# Reading swaps in a minibinder for an Alteromonas DUF2059 protein

The starting design is a 72-residue, four-helix minibinder lying against a largely helical target, a DUF2059 domain-containing protein from Alteromonas. All structures and binding outcomes here are computed, and none is measured.

Target: MKFISFLSLFLWTSLSVASPELDEAKALLDTMNAKEQYKVVAIQAKEQLDLNSEQMLQFSGKIYEEMARIYSEVYTQEELEAIRQFYESSAGQAFLNKKPLLTEKYMSVINQLASDFVD

Starting design: SEPLLREFFSRYREIMKNGDPEARAIASLTEFVLGDYAQSPDFLKNPDSPNAKRILRKMVDVLEKILKKIRQ

Backbone model:
């Protein structure tokens, strides 16, 4: 059992080895405030899976780690850095900060669709 | 903001279960817009702000309007 436990621990740490791509993927996700966004996903999961508050926090953290890993596998370090620089630029900040205005315009159209549905 | 999000997803699930294709399409579009709005710094910095609550209430009200029709 000690040999199996030691080998299992060694394999686990090997799978969790940080990389420059993973570090940059997390920097990008942090720039986008991704952890806070995943709380919305956790609330939806709570309604479907009957999760408590601790399970919701663990679920959102799991999503963050998996998304960082996926980004690190899909994009090069240079691409991740460039995407992060866009989000930090004036254009990227305008894109993010104007989402409330964009949302209000979307909701005007959607409200009309709903009104037409009920009439 | 968590109470409003719970109201939203509760109504969303009922529409997806009981609604016709048009009702489900409108609810799905509203859920997409919720996801896009949830990326905004205004929401993320203070999801309980009066502006965030007002915007989320608009989304909940759309779903409630649809549900009243479905329940007839």
């Amino acid at each position: 059992m000690k040999f199996i436990s030691f080998l299992s621990l060694f394999l686990w740490t090997s799978l969790s080895v940080a990389s420059p791509e993973l570090d940059e993927a997390k920097a990008l996700l942090d720039t986008m405030n991704a952890k806070e966004q995943y709380k919305v996903v956790a609330i939806q999961a709570k309604e479907q899976l009957d999760l408590n508050s601790e399970q919701m926090l663990q679920f959102s953290g799991k999503i963050y780690e998996e998304m960082a890993r996926i980004y690190s596998e899909v994009y090069t370090q240079e691409e991740l850095e460039a995407i992060r620089q866009f989000y930090e630029s004036s254009a990227g900040q305008a894109f993010l900060n104007k989402k409330p205005l964009l949302t209000e315009k979307y909701m005007s159209v959607i409200n009309q669709l709903a009104s037409d549905f009920v009439d | 903001s968590e109470p409003l999000l719970r109201e939203f997803f509760s109504r969303y699930r009922e529409i997806m279960k009981n609604g016709d294709p048009e009702a489900r399409a409108i609810a799905s579009l509203t859920e997409f817009v919720l996801g896009d709005y949830a990326q905004s710094p205004d929401f993320l910095k203070n999801p309980d702000s009066p502006n965030a609550k007002r915007i989320l209430r608009k989304m909940v009200d759309v779903l409630e309007k649809i549900l009243k029709k479905i329940r007839q």

Binder helix 1 rests on target V40 to E47. Helices 2 and 4 cover the stretch from target K99 to V118, while the end of helix 2 and helix 3 reach target N33, Q37 and L96.

Each mutant is made from, and compared with, the best design so far, called the template. Swaps always refer to the binder.

## Mutant 1: I26L, A38I, Q39Y

In helix 2, I26 touches target L113, A114 and F117, A38 grazes target Q37 and V40, and Q39 lies against target Q37 and K99. Can you say whether these swaps hurt or help predicted binding?

Result: They hurt badly. L26 loses target A114, I38 meets target V40, and Y39 trades target K99 for V41. Helix 1 also loses contacts, so added bulk at 38 and 39 may shift the binder.

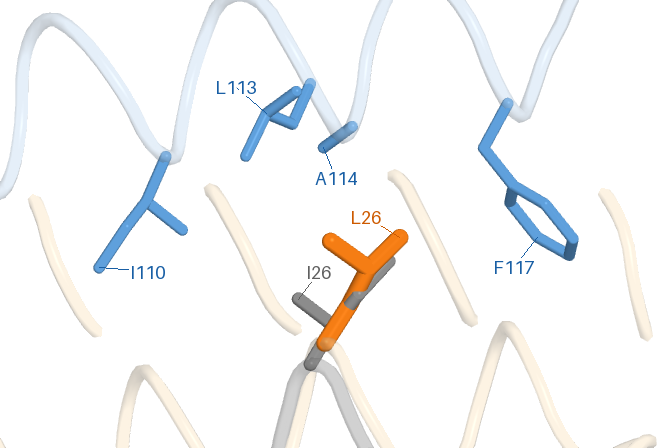
I26L near target I110, L113, A114 and F117, with the old side chain gray, the new one orange and the target's residues blue. These views use one predicted model apiece and draw its polar contacts as dashes; some don't hold up in repeat predictions, and the text doesn't count them.

## Mutant 2: S40N, P41E, M59I

Loop residue S40 sits against target K99 and P100, P41 in helix 3 against target L96 and N97, and M59 in helix 4 against target M107. Do these swaps help or hurt in the model?

Result: They hurt badly. The binder cannot be placed reliably, so there are no new contacts to explain the loss.

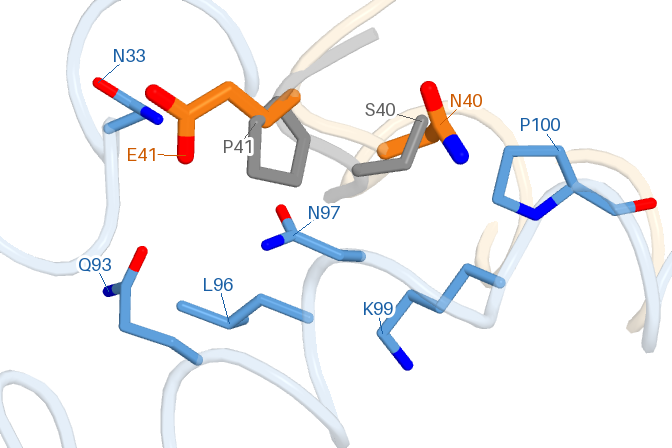
S40N and P41E near target N33, L96, N97, K99 and P100.

## Mutant 3: S10K, A38V

S10 in helix 1 makes no lasting contact, and A38 only skims target Q37 and V40. Is predicted binding lower or higher after these swaps?

Result: Higher, and this becomes the template. V38 settles against target V40, while K10 just brushes target E47. A better nonpolar fit is a plausible cause, though the added positive charge may contribute.

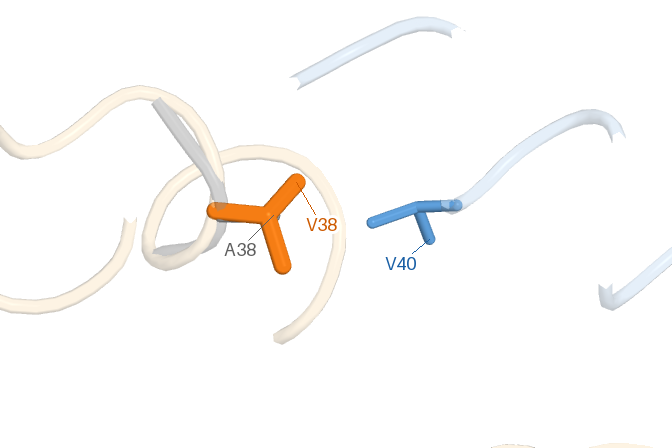
A38V beside target V40.

## Mutant 4: R6Y, D36E

R6 in helix 1 forms a salt bridge with target E47 but lies near the like charge of target K46. D36 in helix 2 pairs with target K99. Would you expect these swaps to hurt or help modelled binding?

Result: Neither, so the template stands. Y6 rests on target E47, and E36 keeps the bridge to target K99. Losing an attraction and a repulsion together at position 6 may roughly cancel.

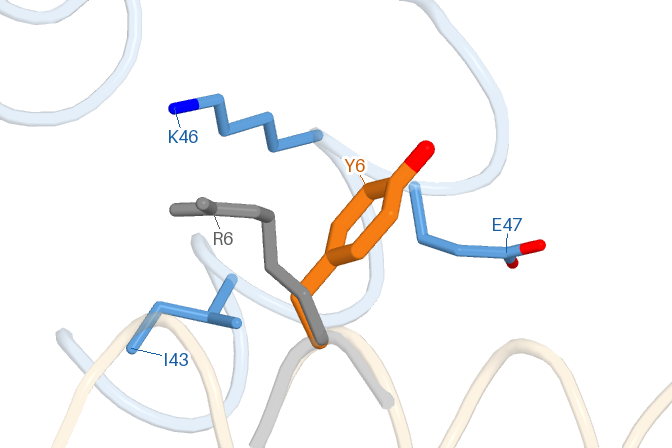
R6Y near target I43, K46 and E47.

## Mutant 5: V38F, Q39G

V38 touches target V40, and Q39 lies along target Q37 and K99. Does this pair help or hurt predicted binding?

Result: It hurts greatly. F38 still reaches target V40, but G39 hardly touches anything, and binder L5 and F9 lose target V40. The ring may crowd helix 1 away, while glycine removes a contacting side chain and can loosen a helix.

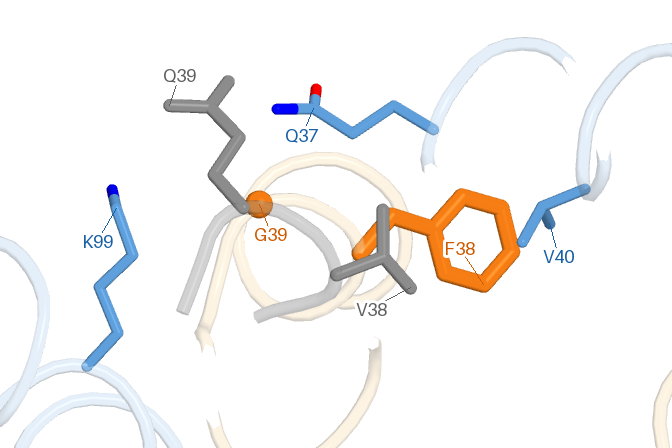
Q39G and V38F near target Q37, V40 and K99.

## Mutant 6: R6L, G35M

R6 pairs with target E47, close to target K46, and G35 in helix 2 has no consistent partner. Is computed binding lower or higher afterward?

Result: Higher, and both swaps join the template. L6 lies against target I43 and E47. M35 covers target Q37 and V40, and its backbone hydrogen-bonds to that glutamine. Binder V38 gains target E36 and Q37. Filling the space left by glycine probably helps, though neither swap is tested alone.

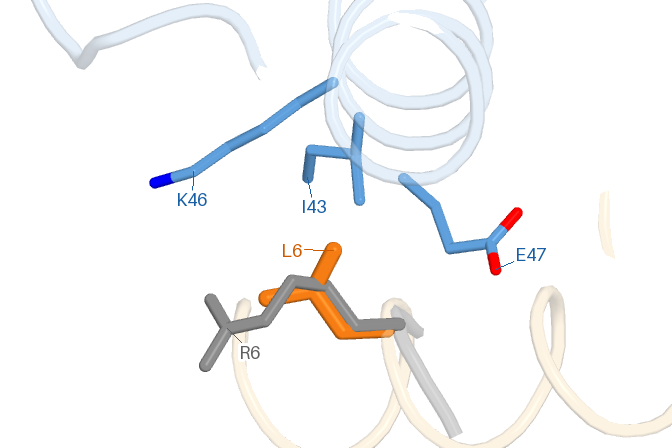
R6L near target I43, K46 and E47.

## Mutant 7: D20P, F43Y, L44A

Loop residue D20 touches target F117. In helix 3, L44 rests on target E36, which F43 only grazes. Can you tell whether these swaps hurt or help in the prediction?

Result: They help, and all three enter the template. P20 keeps target F117, Y43 still grazes target E36, and A44 touches target N33 and E36. Binder I70 now reaches target F117 as I26 leaves it. Proline may steady the loop and alanine may allow a closer approach, but the contacts single out no cause.

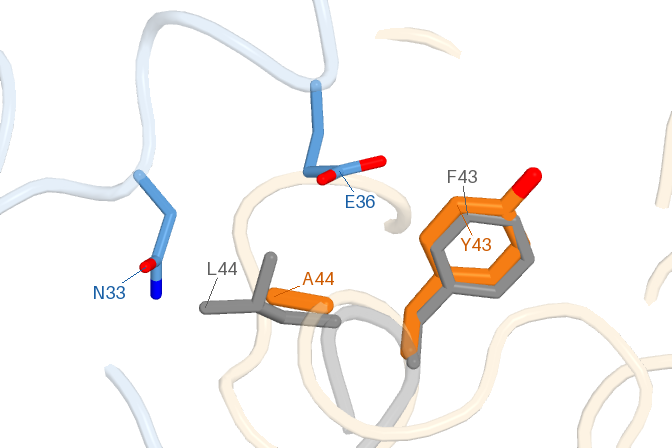
L44A and F43Y near target N33 and E36.

## Mutant 8: D36Q, K65I

D36 forms a salt bridge with target K99. K65 in helix 4 touches target A114 and V118 and hydrogen-bonds to target S115. Do these swaps help or hurt modelled binding?

Result: Neither, and they are dropped. Q36 hydrogen-bonds to target K99, and I65 keeps only target A114. Binder K69 gains bonds to the backbone of target A114 and S115, which may compensate.

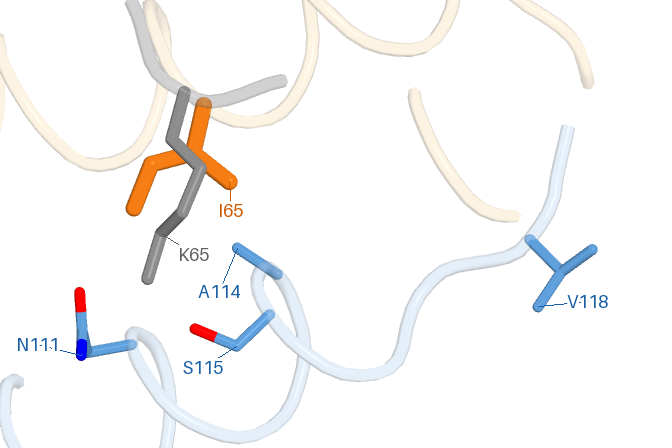
K65I near target N111, A114, S115 and V118.

## Mutant 9: V38E, A44L

V38 nestles against target E36, Q37 and V40, and A44 touches target N33 and E36. Is predicted binding lower or higher with these swaps?

Result: Much lower. E38 keeps only target V40, and binder Q39 loses a hydrogen bond to the backbone of target M32. L44 keeps alanine's partners and was present in earlier templates. Suspicion therefore falls on E38, an acid placed by a nonpolar valine and the acidic target E36.

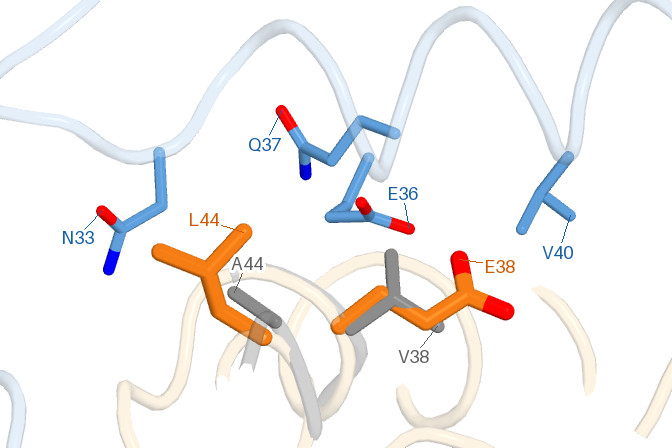
V38E and A44L near target N33, E36, Q37 and V40.

## Mutant 10: V38F, Q39G

In this template, V38 touches target E36, Q37 and V40, while Q39 hydrogen-bonds to target M32, N33 and Q37 and rests on target K99. Would you say the pair hurts or helps computed binding here?

Result: It hurts severely. F38 loses target E36, and G39 retains only its backbone bond to target N33. Losing glutamine's side-chain bonds is a likely cost, though the ring may share the blame.

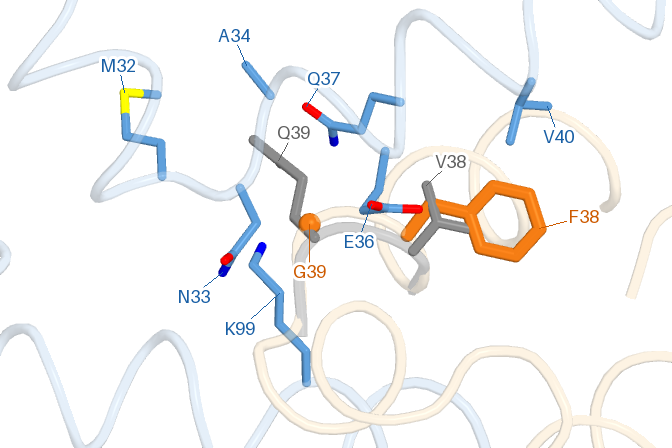
Q39G and V38F near target M32, N33, E36, Q37, V40 and K99.

## Mutant 11: E22Q, V33G

In helix 2, E22 touches target F117, and V33 sits among target T103, Y106 and I110. Do these swaps help or hurt predicted binding?

Result: Neither, so the template is kept. Q22 still meets target F117, but G33 only skims target Y106. Binder I26 regains target F117 and the backbone of binder L29 bonds to target Y106, perhaps offsetting the lost packing.

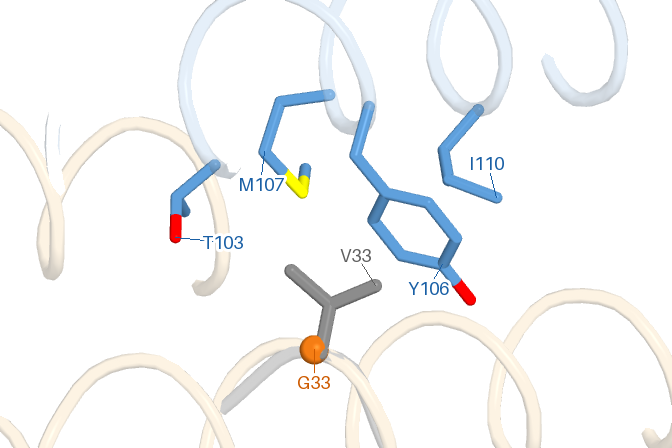
V33G near target T103, Y106, M107 and I110.

## Mutant 12: L6E, K58A

L6 lies against target I43 and E47, and K58 in helix 4 forms a salt bridge with target E104. Is modelled binding lower or higher after the swaps?

Result: Neither; it is essentially the same, and the template stays. E6 pairs with target K46, while A58 merely brushes target M107. One bridge may replace another, and binder R54 still pairs with target E104.

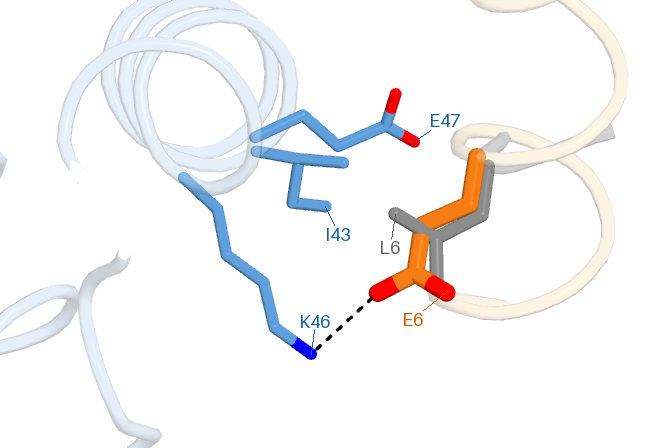
L6E near target I43, K46 and E47.

## Mutant 13: L6I, R13M, Y43W

L6 touches target I43 and E47. R13 in helix 1 pairs with target E47 and rests on target Q48, and Y43 grazes target E36. Can you say whether these swaps hurt or help predicted binding?

Result: Neither, and none is kept. I6 retains target E47, M13 retains target Q48, and W43 hydrogen-bonds to target E36. Either that bond offsets the lost salt bridge or the bridge matters little.

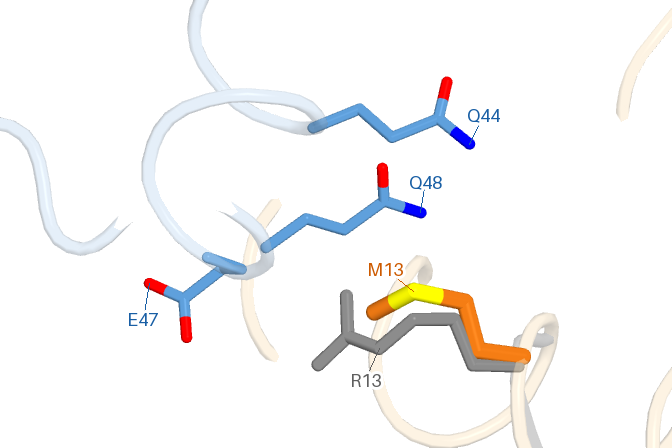
R13M near target Q44, E47 and Q48.

## Mutant 14: L5N, R13F

L5 in helix 1 touches target I43, and R13 contacts target E47 and Q48. Does this pair help or hurt in the model?

Result: Neither, leaving the template unchanged. N5 still meets target I43, and F13 spreads across target Q44, E47 and Q48. As with methionine, packing seems able to stand in for charge at position 13.

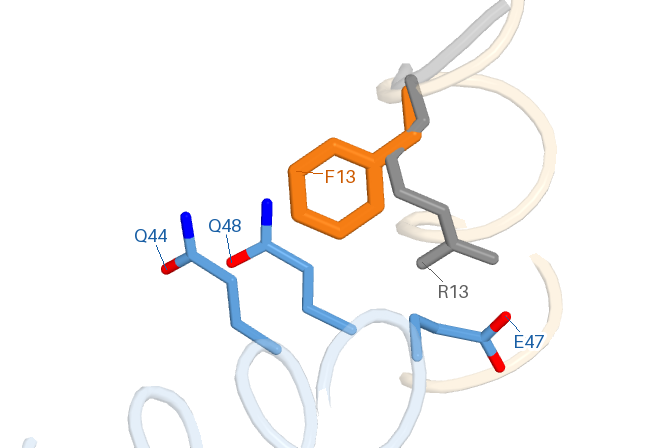
R13F near target Q44, E47 and Q48.

## Mutant 15: T30Y, Y37F, I55P

In helix 2, T30 touches target M107, and Y37 rests on target P100 and T103. I55 in helix 4 skims target P100, T103 and E104. Is predicted binding lower or higher afterward?

Result: Lower. Y30 shifts to target I110 and hydrogen-bonds to target N111, F37 keeps its partners, and P55 makes little contact. Binder V62 loses target M107 and I110, suggesting that the bulky tyrosine or the helix-breaking proline displaces helix 4.

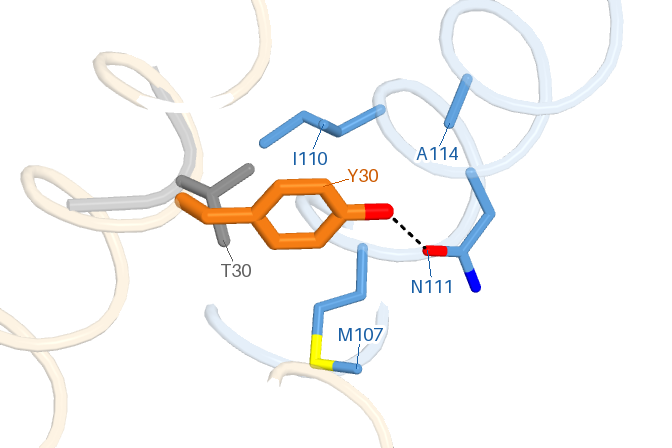
T30Y near target M107, I110, N111 and A114.

## Mutant 16: L6N, P41Q

L6 contacts target I43 and E47, and P41 contacts target L96 and N97. Would you expect these swaps to hurt or help computed binding?

Result: Neither, so the template holds. N6 only grazes leucine's partners. Q41 keeps proline's contacts and adds hydrogen bonds to target N33, Q93 and L96. Bonds that replace those to water often gain little, which may apply here.

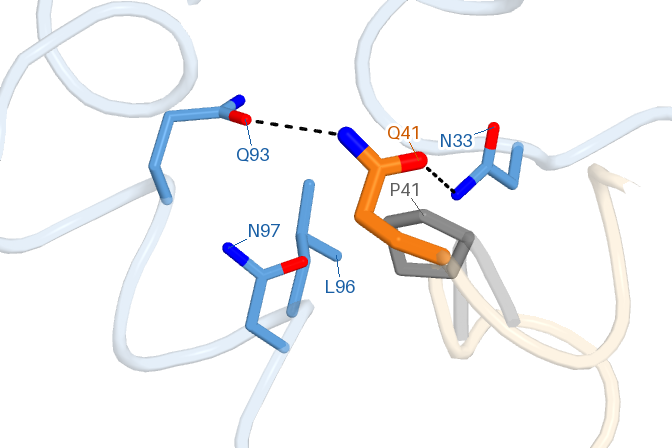
P41Q near target N33, Q93, L96 and N97.

## Mutant 17: Q39Y, R54H, V62E

Q39 hydrogen-bonds to target M32, N33 and Q37. In helix 4, R54 pairs with target E104, and V62 sits against target M107, I110 and N111. Do these swaps help or hurt predicted binding?

Result: They hurt badly, and no reliable placement emerges. Disrupted bonds at 39, a lost salt bridge at 54 and a charge on a nonpolar patch at 62 are all possible causes.

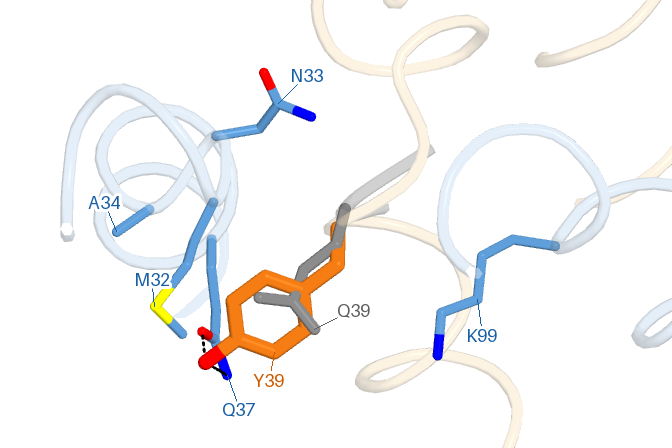
Q39Y near target M32, N33, A34, Q37 and K99.

## The final design

Mutant 7 is the best overall, carrying R6L, S10K, D20P, G35M, A38V, F43Y and L44A. It is predicted to bind far better than the start, with a confidently modelled interface.

Final design: SEPLLLEFFKRYREIMKNGPPEARAIASLTEFVLMDYVQSPDYAKNPDSPNAKRILRKMVDVLEKILKKIRQ

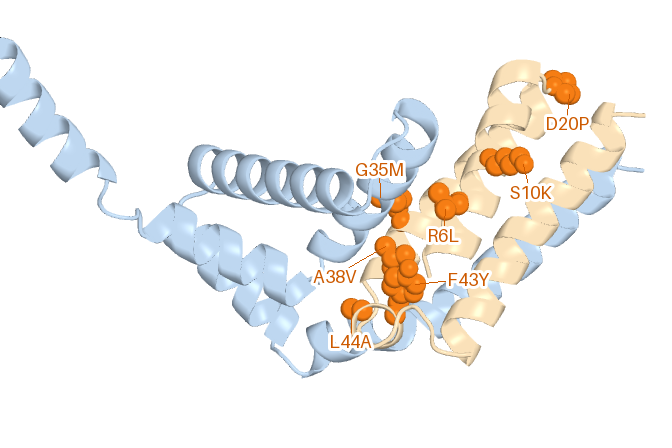
The final complex, with the target pale blue, the binder pale orange and side chains that differ from the start as orange spheres.

## What this target wants

The predictions favor a close fit at the end of binder helix 2: methionine at 35 and a compact valine at 38 against target Q37 and V40, and glutamine at 39 bonding to target M32 and Q37. Every mutant that replaces V38 or Q39 fares far worse, although each carries more than one swap.

Along target M107 to F117, the favored design places mostly nonpolar side chains, including binder I26, L29, M59, V62, I66 and I70. It also has proline at 20 and alanine at 44, which arrive together with tyrosine at 43.

Binder positions 6 and 13 accept varied chemistry, and individual salt bridges from 13, 36 and 58 appear replaceable. The predictions argue against large or acidic residues at 38 and glycine or tyrosine at 39. Less certainly, they discourage bulk at 30, proline within helix 4, charge at 62, and the combination of S40N, P41E and M59I.